# Antibody swaps against a CID domain-containing protein

The target is a CID domain-containing protein from Mesangiospermae, possibly a single domain of it: MNKAKQVVETWDRQFHGSPREKRLAFLYLANDILQNSRRKGSEFVGEFWKVLPDALRDVIQNGDDFARNAALRLICIE

The starting antibody Fv, numbered sequentially along each chain: VH: QVQLQESGPGLVKPSETLSLTCTVSGFSGSIPALHWVRQAPGKGLEWLGVILSPGPTIYNTPFTSRLTISVDTSKNQFSLKLSSVTAADTAVYYCARQKEQVIEHWGQGTLVTVSS VL: EIVLTQSPDFQSVTPKEKVTITCRASQSVSSYLHWYQQKPDQSPKLLIKHASTLLSGIPSRFSGSGSGTDFTLTINSLEAEDAATYYCQQNNYLPWTFGQGTKLEIK

Predicted starting complex, target first:
């Protein structure tokens, strides 16, 4: 298992194990990881795309308008 | 370079459903957020909503009961359906791509006229 | 929802003059305020993001300032090609909203 896959699987477990009000912070963490890995980082992008759509859905469906808008502004991965 | 193209019928009868498609090309990788914005003739811009492809949608409050935004990822096509239209829904409809935090790339727009 | 009120609604301006357009938000939008230009029969074009950041390719005669509730778009030494309608837009709160627009005409 490569490092990116391991990191993203750990992130995903922690996201789902966290209370609703803490889940936006995991989206910020994913963004930080993606930004910091750009020079090395197509493996992180690929691995996060396996889990981010569901995580975004959860925050947007279950969060307040602040969390929903913050998620919308964060997730623009290129 | 990213290109967006709206398409659909230019004329829709009152009470029917307005249906539009936005095709995105020249973009490799994921398309994280696609917005729909409209502009009534001679009026300002009105945000309708956004879809996070393939994720969820967010709709502007007045439209939550009538608006559906969806995506077909196999065709890289986004759709807008607005039900129960009236003359007040006559507008140019734009699809627009979010880049990072801001709507940046816009399609040319397509005029939809609601008339008997 | 956040109402953005632009001033003026219309302005007729002589080339090479300085133009100032204001946008006031009904609540603080921090720096999440953006400016678009729309020429007749064209789609909107992003000029300035986050109050003051000029997009690549936009002439340096355009500038933006402000934070919170009061924002300004400035065109220093207006060119004929700047005749357009200008919109501010906020994305600090859902729904995302636009100002009503400011139309600039050239004398």

All structures and binding effects described here are predicted by computation, not measured.

## 1. Heavy Q98K

What happens when heavy Q98K puts a lysine in CDR-H3?

Predicted affinity falls, and the starting design remains the baseline. Heavy Q98 hydrogen-bonds to the backbone of target L72, whereas the lysine variant cannot be placed reliably on the target. A longer, charged side chain may be a poor substitute for the neutral amide in that bond.

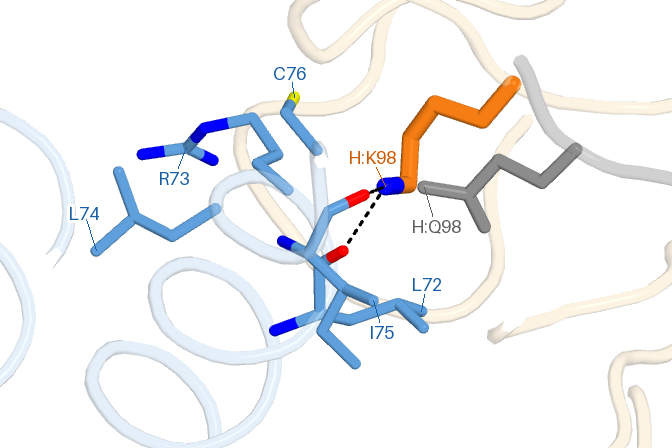
Heavy Q98K near target L72, R73 and C76, with the old side chain gray, the new one orange and target residues blue. These views use one predicted model apiece and draw its polar contacts as dashes; the description keeps to bonds found in a majority of the models.

## 2. Heavy L52Y and R97K

How does the design fare with heavy L52Y in CDR-H2 and heavy R97K in CDR-H3?

Computed binding goes down sharply, so neither swap is kept. In the baseline, heavy L52 rests against target I60 and heavy R97 has no lasting target contact. The variant's binding mode is uncertain. Tyrosine could crowd a site that suits leucine, or lysine could alter the support for CDR-H3, but the pair does not separate these possibilities.

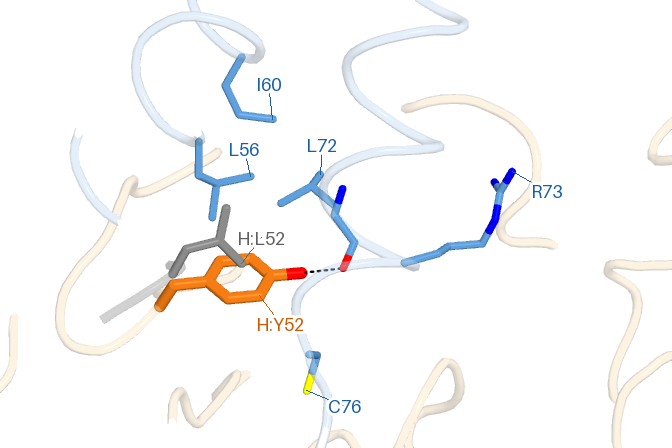
Heavy L52Y with target L56, I60 and L72.

## 3. Heavy Q98R

Can arginine take over from glutamine through heavy Q98R?

The swap is predicted to weaken binding and is dropped. The glutamine's hydrogen bond to the target L72 backbone gives way to a poorly defined complex. Arginine has hydrogen-bond donors to spare, so size, geometry or charge probably matters here as well.

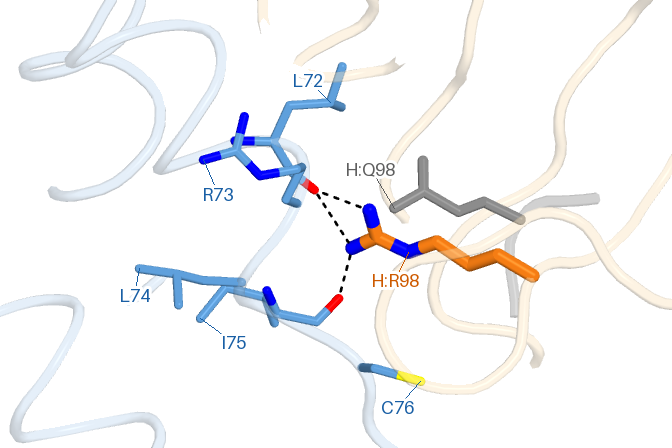
Heavy Q98R beside the target stretch from L72 to C76.

## 4. Heavy P56L and light L94R

What follows from pairing heavy P56L in CDR-H2 with light L94R in CDR-L3?

The pair is predicted to destabilize the complex, and the baseline stands. Heavy P56 lies against target R57 and I60, and light L94 against target R68 and N69. No dependable arrangement emerges for the variant. An arginine beside target R68 might be repelled, although the larger residue at heavy 56 could also be responsible.

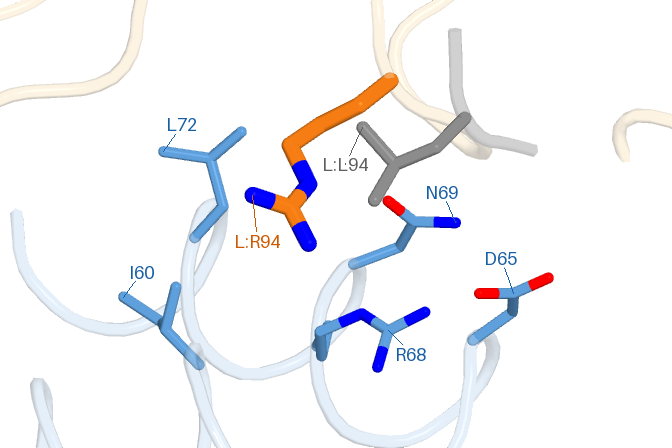
Light L94R with target D65, R68 and N69.

## 5. Heavy I58E and light N92D

What do two acidic swaps, heavy I58E in CDR-H2 and light N92D in CDR-L3, do together?

Predicted affinity falls steeply, and both are discarded. Heavy I58 makes a nonpolar contact with target I60, while light N92 has a backbone hydrogen bond with target N69. The new contacts cannot be assigned with confidence. Putting a carboxylate against isoleucine is a plausible cost, but neither swap is tested alone.

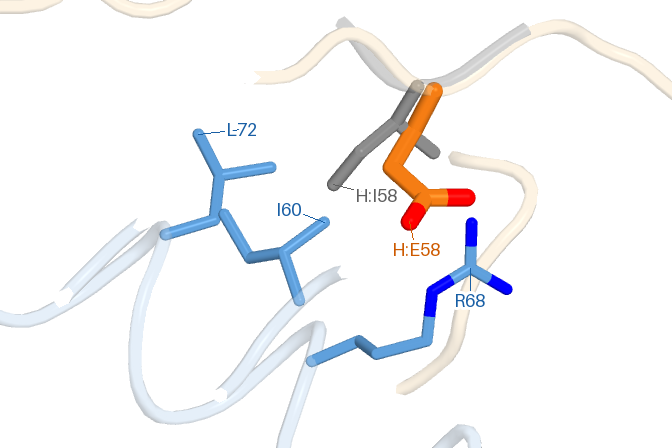
Heavy I58E near target I60, R68 and L72, with the variant laid onto the earlier design's pose.

## 6. Heavy P32M and light W96L

Which way does binding move with heavy P32M in CDR-H1 and light W96L in CDR-L3?

Computed binding goes down a long way, leaving the baseline unchanged. Heavy P32 touches target C76, and light W96 both hydrogen-bonds to target N69 and leans on target L72. The variant has no well-defined placement. Leucine lacks tryptophan's ring NH and broad face, which may explain the loss, though removing a proline could also reshape CDR-H1.

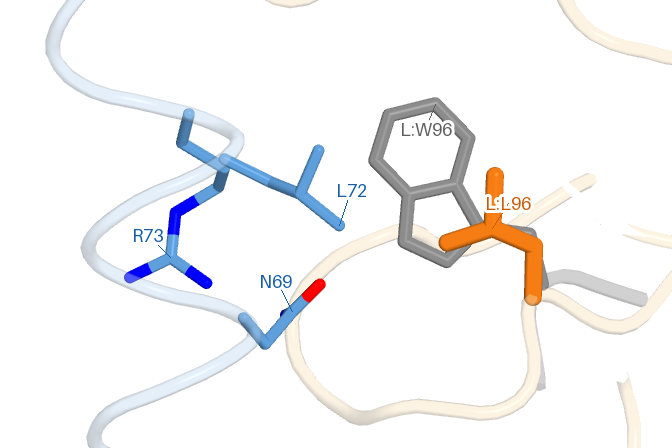
Light W96L with target N69, L72 and R73.

## 7. Heavy I58L

Does it matter when heavy I58L exchanges isoleucine for its isomer?

It does: the swap is predicted to impair binding and is not kept. Isoleucine sits against target I60, but the leucine variant yields no trustworthy contacts. Since the two side chains share size and nonpolar character, the position of the branch seems to matter, either for fit or for local backbone shape.

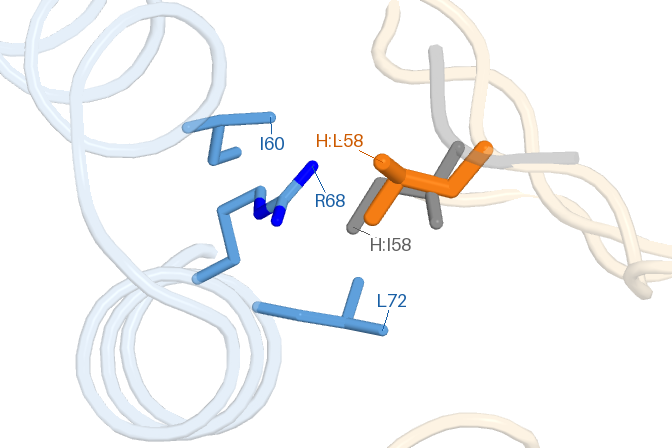
Heavy I58L beside target I60, R68 and L72.

## 8. Heavy F27N

What is the effect of heavy F27N, which trades an aromatic ring in CDR-H1 for a small amide?

Predicted affinity is about the same, and the baseline keeps phenylalanine. Neither residue makes a persistent contact with the target, which is probably why so large a chemical change has so little effect.

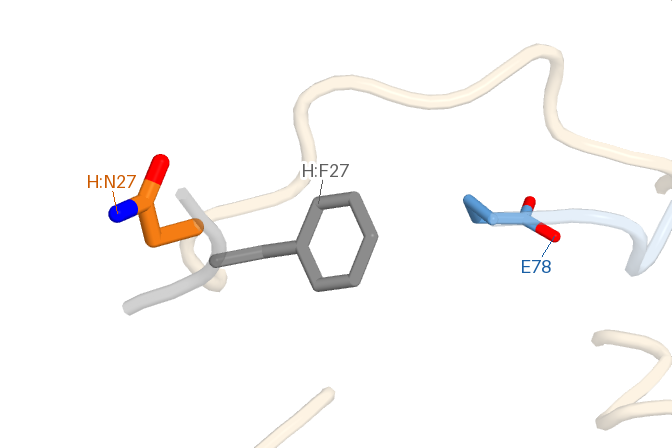
Heavy F27N shown with target E78.

## 9. Heavy Q101L

How does the complex respond to heavy Q101L in CDR-H3?

This swap is predicted to weaken binding greatly and is set aside. Heavy Q101 lies along target R73, and with leucine the antibody's placement becomes uncertain. A polar tip may suit the surroundings of that charged arginine better than a branched hydrocarbon does.

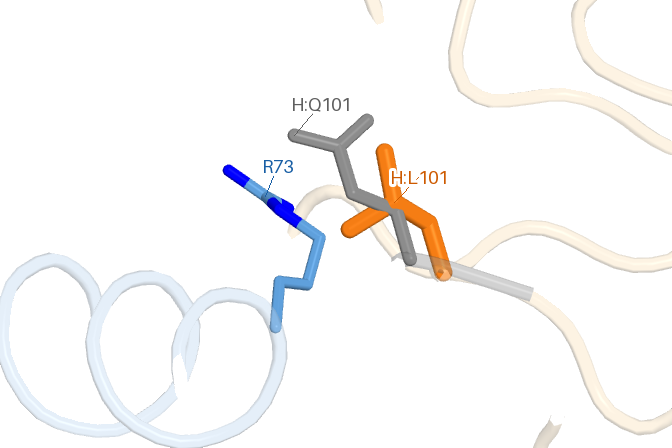
Heavy Q101L next to target R73.

## 10. Light L94E

What does light L94E do by bringing a negative charge into CDR-L3?

Computed binding goes down, so leucine stays. Light L94 nestles against target R68 and N69, while the glutamate variant has no reliable bound structure. Glutamate could in principle pair with target R68, but lost nonpolar contact or repulsion from nearby target D65 may outweigh that.

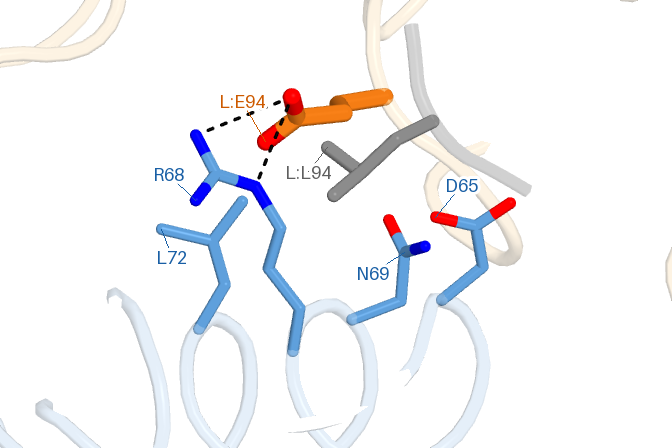
Light L94E among target D65, R68, N69 and L72.

## 11. Heavy Q98I

How does a nonpolar side chain fare in CDR-H3 with heavy Q98I?

Predicted affinity falls, and the baseline holds. The variant's contacts are unresolved, but an isoleucine side chain cannot make glutamine's hydrogen bond to the target L72 backbone. Together with the lysine and arginine results, this suggests a need for a neutral donor of suitable length.

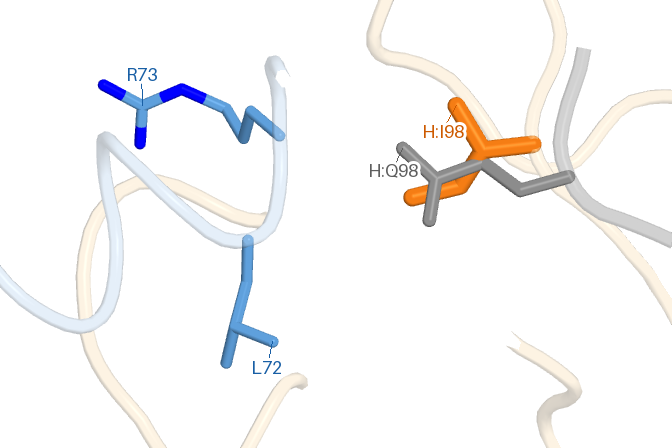
Heavy Q98I with target L72 and R73.

## 12. Heavy G29R and P56A

What comes of combining heavy G29R in CDR-H1 with heavy P56A in CDR-H2?

The pair is predicted to strengthen binding greatly, and this variant becomes the baseline. Heavy G29 has no stable target contact, whereas the arginine grazes target G46 and W49. Heavy A56 keeps the proline's contacts with target R57 and I60.

Nearby, heavy I31 newly settles against target W49, L52 and P53, a nonpolar patch well suited to isoleucine. The gain may therefore come from a repositioned CDR-H1 more than from the arginine's slight contacts. Both swaps change backbone flexibility, and neither can be credited alone.

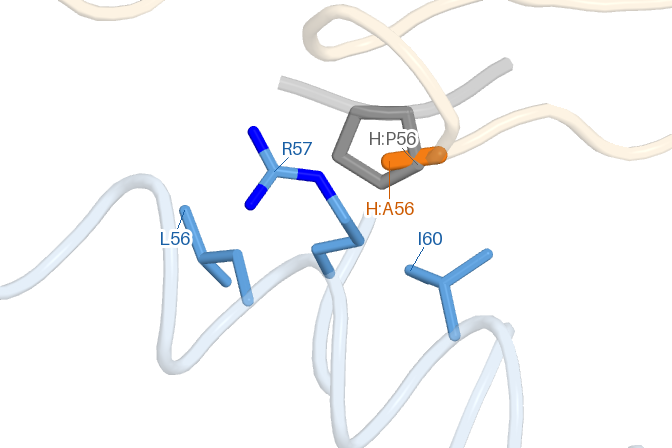
Heavy P56A with target L56, R57 and I60.

## 13. Heavy T57S and Q101E

Where do heavy T57S in CDR-H2 and heavy Q101E in CDR-H3 take the design?

Computed binding is essentially unchanged, and the swaps are not carried forward. Serine, like threonine, only brushes target I60 and R68. Heavy E101 still lies against target R73 but lacks the hydrogen bond that glutamine makes to its backbone in this baseline. Opposite charges may compensate. Given the earlier leucine result, heavy 101 appears to prefer a polar side chain.

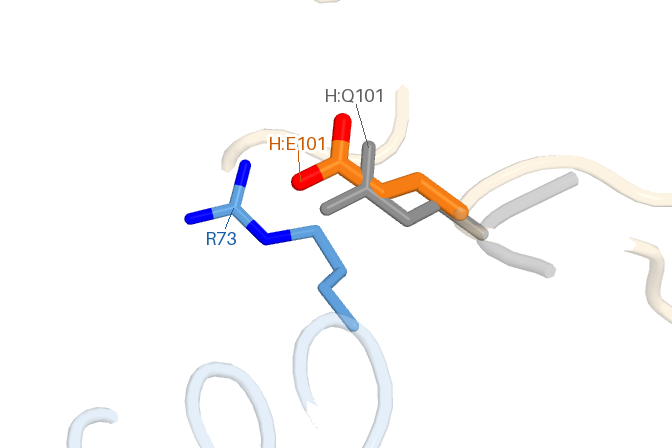
Heavy Q101E beside target R73.

## 14. Heavy Q98L

What does heavy Q98L do to the current baseline?

It is predicted to destabilize the complex severely, and glutamine is retained. Heavy Q98 still bonds to the target L72 backbone in the baseline, and the leucine variant cannot be positioned with confidence. Leucine is close to glutamine in size, so the result again points to the amide as the important feature.

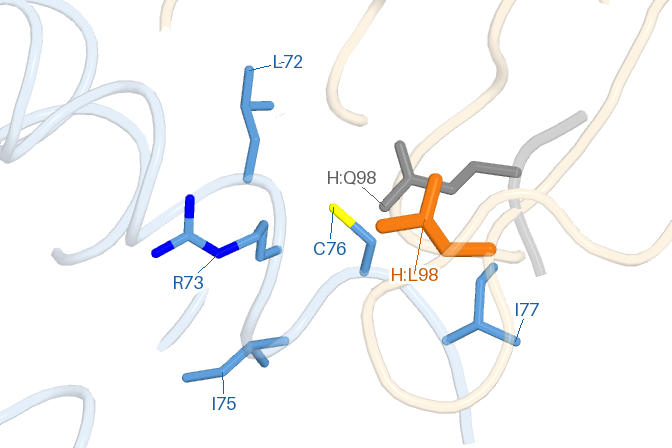
Heavy Q98L near target L72, R73, I75 and C76.

## 15. Heavy E100G

What happens when heavy E100G removes a side chain from CDR-H3?

Predicted affinity holds roughly level, so the baseline keeps glutamate. Heavy E100 rests on target C76, while glycine instead forms a backbone hydrogen bond with target E78. One contact may offset the other, or neither may contribute much.

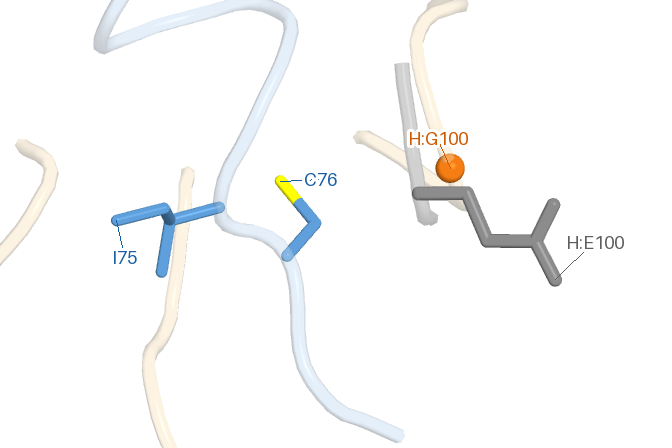
Heavy E100G with target I75 and C76.

## 16. Heavy S53T

What difference does one added methyl group make in CDR-H2, through heavy S53T?

Predicted affinity rises, and the variant becomes the baseline. Serine only skims target P53 and R57, whereas threonine sits against P53. Heavy L52 also gains a contact with target L56, and heavy E100 loses its contact with target C76. The methyl group plausibly gives the proline ring more nonpolar surface to meet, helping CDR-H2 seat on this helix.

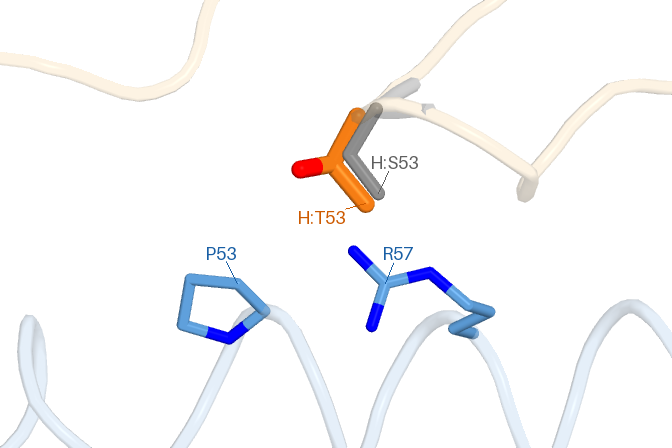
Heavy S53T beside target P53 and R57.

## 17. Light N91E

How does an acid in CDR-L3, introduced by light N91E, affect binding?

The swap is predicted to impair binding and is not adopted. Glutamate preserves the asparagine's backbone hydrogen bonds with target N69 and R73 and adds a salt bridge to R73. Heavy I58 also gains a contact with target L72.

These contacts do not explain the decline. One possibility is that stripping water from the carboxylate costs more than the salt bridge returns.

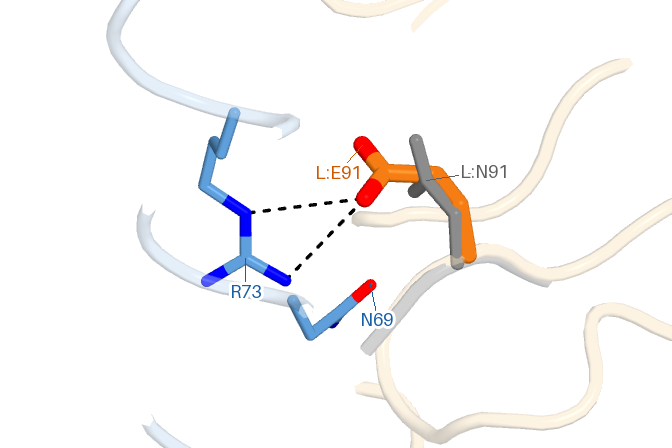
Light N91E with target N69 and R73.

## 18. Heavy R29I and P54W

What results from heavy R29I in CDR-H1 together with heavy P54W in CDR-H2?

Computed binding goes down sharply, and both swaps are rejected. In this baseline, heavy R29 lies against target W49 and makes a backbone hydrogen bond with it, while isoleucine holds no lasting contact. Heavy P54 has a backbone hydrogen bond with target R57, which tryptophan replaces with packing against target L56, R57 and I75.

The neighbors shift too. Heavy L52 trades target L56 and L72 for I60, and heavy T53 leaves target P53. The bulky ring may displace CDR-H2, but losing the hold on target W49 could matter as much.

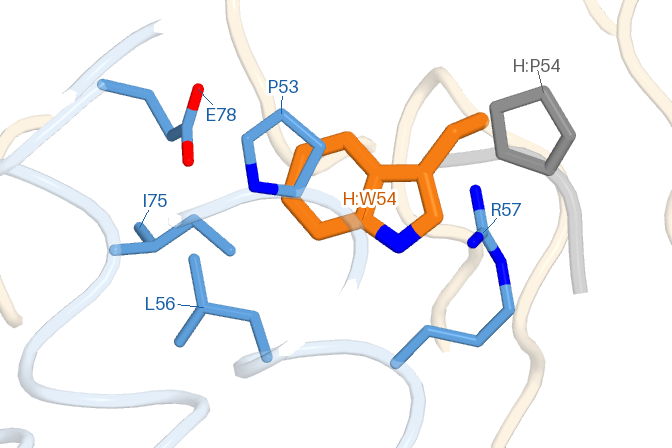
Heavy P54W among target P53, L56, R57 and I75.

## The best design and what this target wants

The best design is variant 16, which carries heavy G29R, S53T and P56A: VH: QVQLQESGPGLVKPSETLSLTCTVSGFSRSIPALHWVRQAPGKGLEWLGVILTPGATIYNTPFTSRLTISVDTSKNQFSLKLSSVTAADTAVYYCARQKEQVIEHWGQGTLVTVSS VL: EIVLTQSPDFQSVTPKEKVTITCRASQSVSSYLHWYQQKPDQSPKLLIKHASTLLSGIPSRFSGSGSGTDFTLTINSLEAEDAATYYCQQNNYLPWTFGQGTKLEIK

Its predicted binding is far stronger than that of the starting design, and its interface is modelled with moderate confidence.

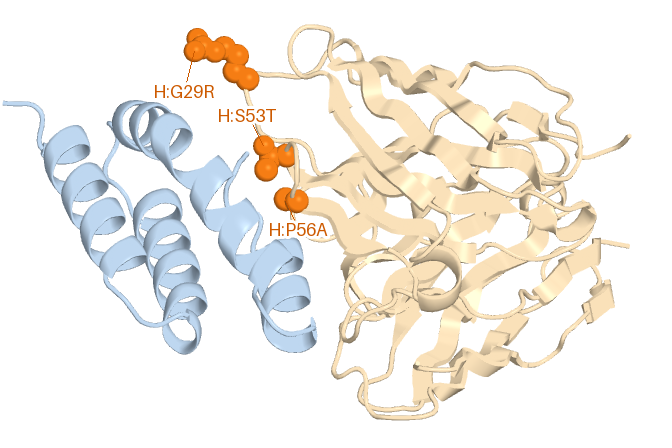
The whole final complex, with the target pale blue, the binder pale orange and the side chains changed by heavy G29R, S53T and P56A as orange spheres.

Around target N69, L72 and R73, the predictions favor keeping the original mix of hydrogen bonds and packing. Glutamine at heavy 98 reaches the target L72 backbone and outperforms lysine, arginine, isoleucine and leucine. Heavy 101 suits a polar residue beside target R73. On the light chain, N91 and L94 are each preferred to glutamate. Light N92 and W96 hydrogen-bond to target N69 and also look worth keeping, though each is changed only as part of a pair.

Along the target helix from W49 to I60, the predictions favor compact side chains in CDR-H2: threonine at heavy 53 against target P53, and isoleucine at heavy 58 against target I60. Paired swaps also support heavy L52, P54 and A56, along with heavy R29 against target W49. Heavy I31 adds nonpolar contact with target P53.

The predictions argue against replacing the CDR-H3 glutamines with nonpolar residues, against adding an acid merely because a target arginine is near and, less certainly, against large aromatic rings in CDR-H2.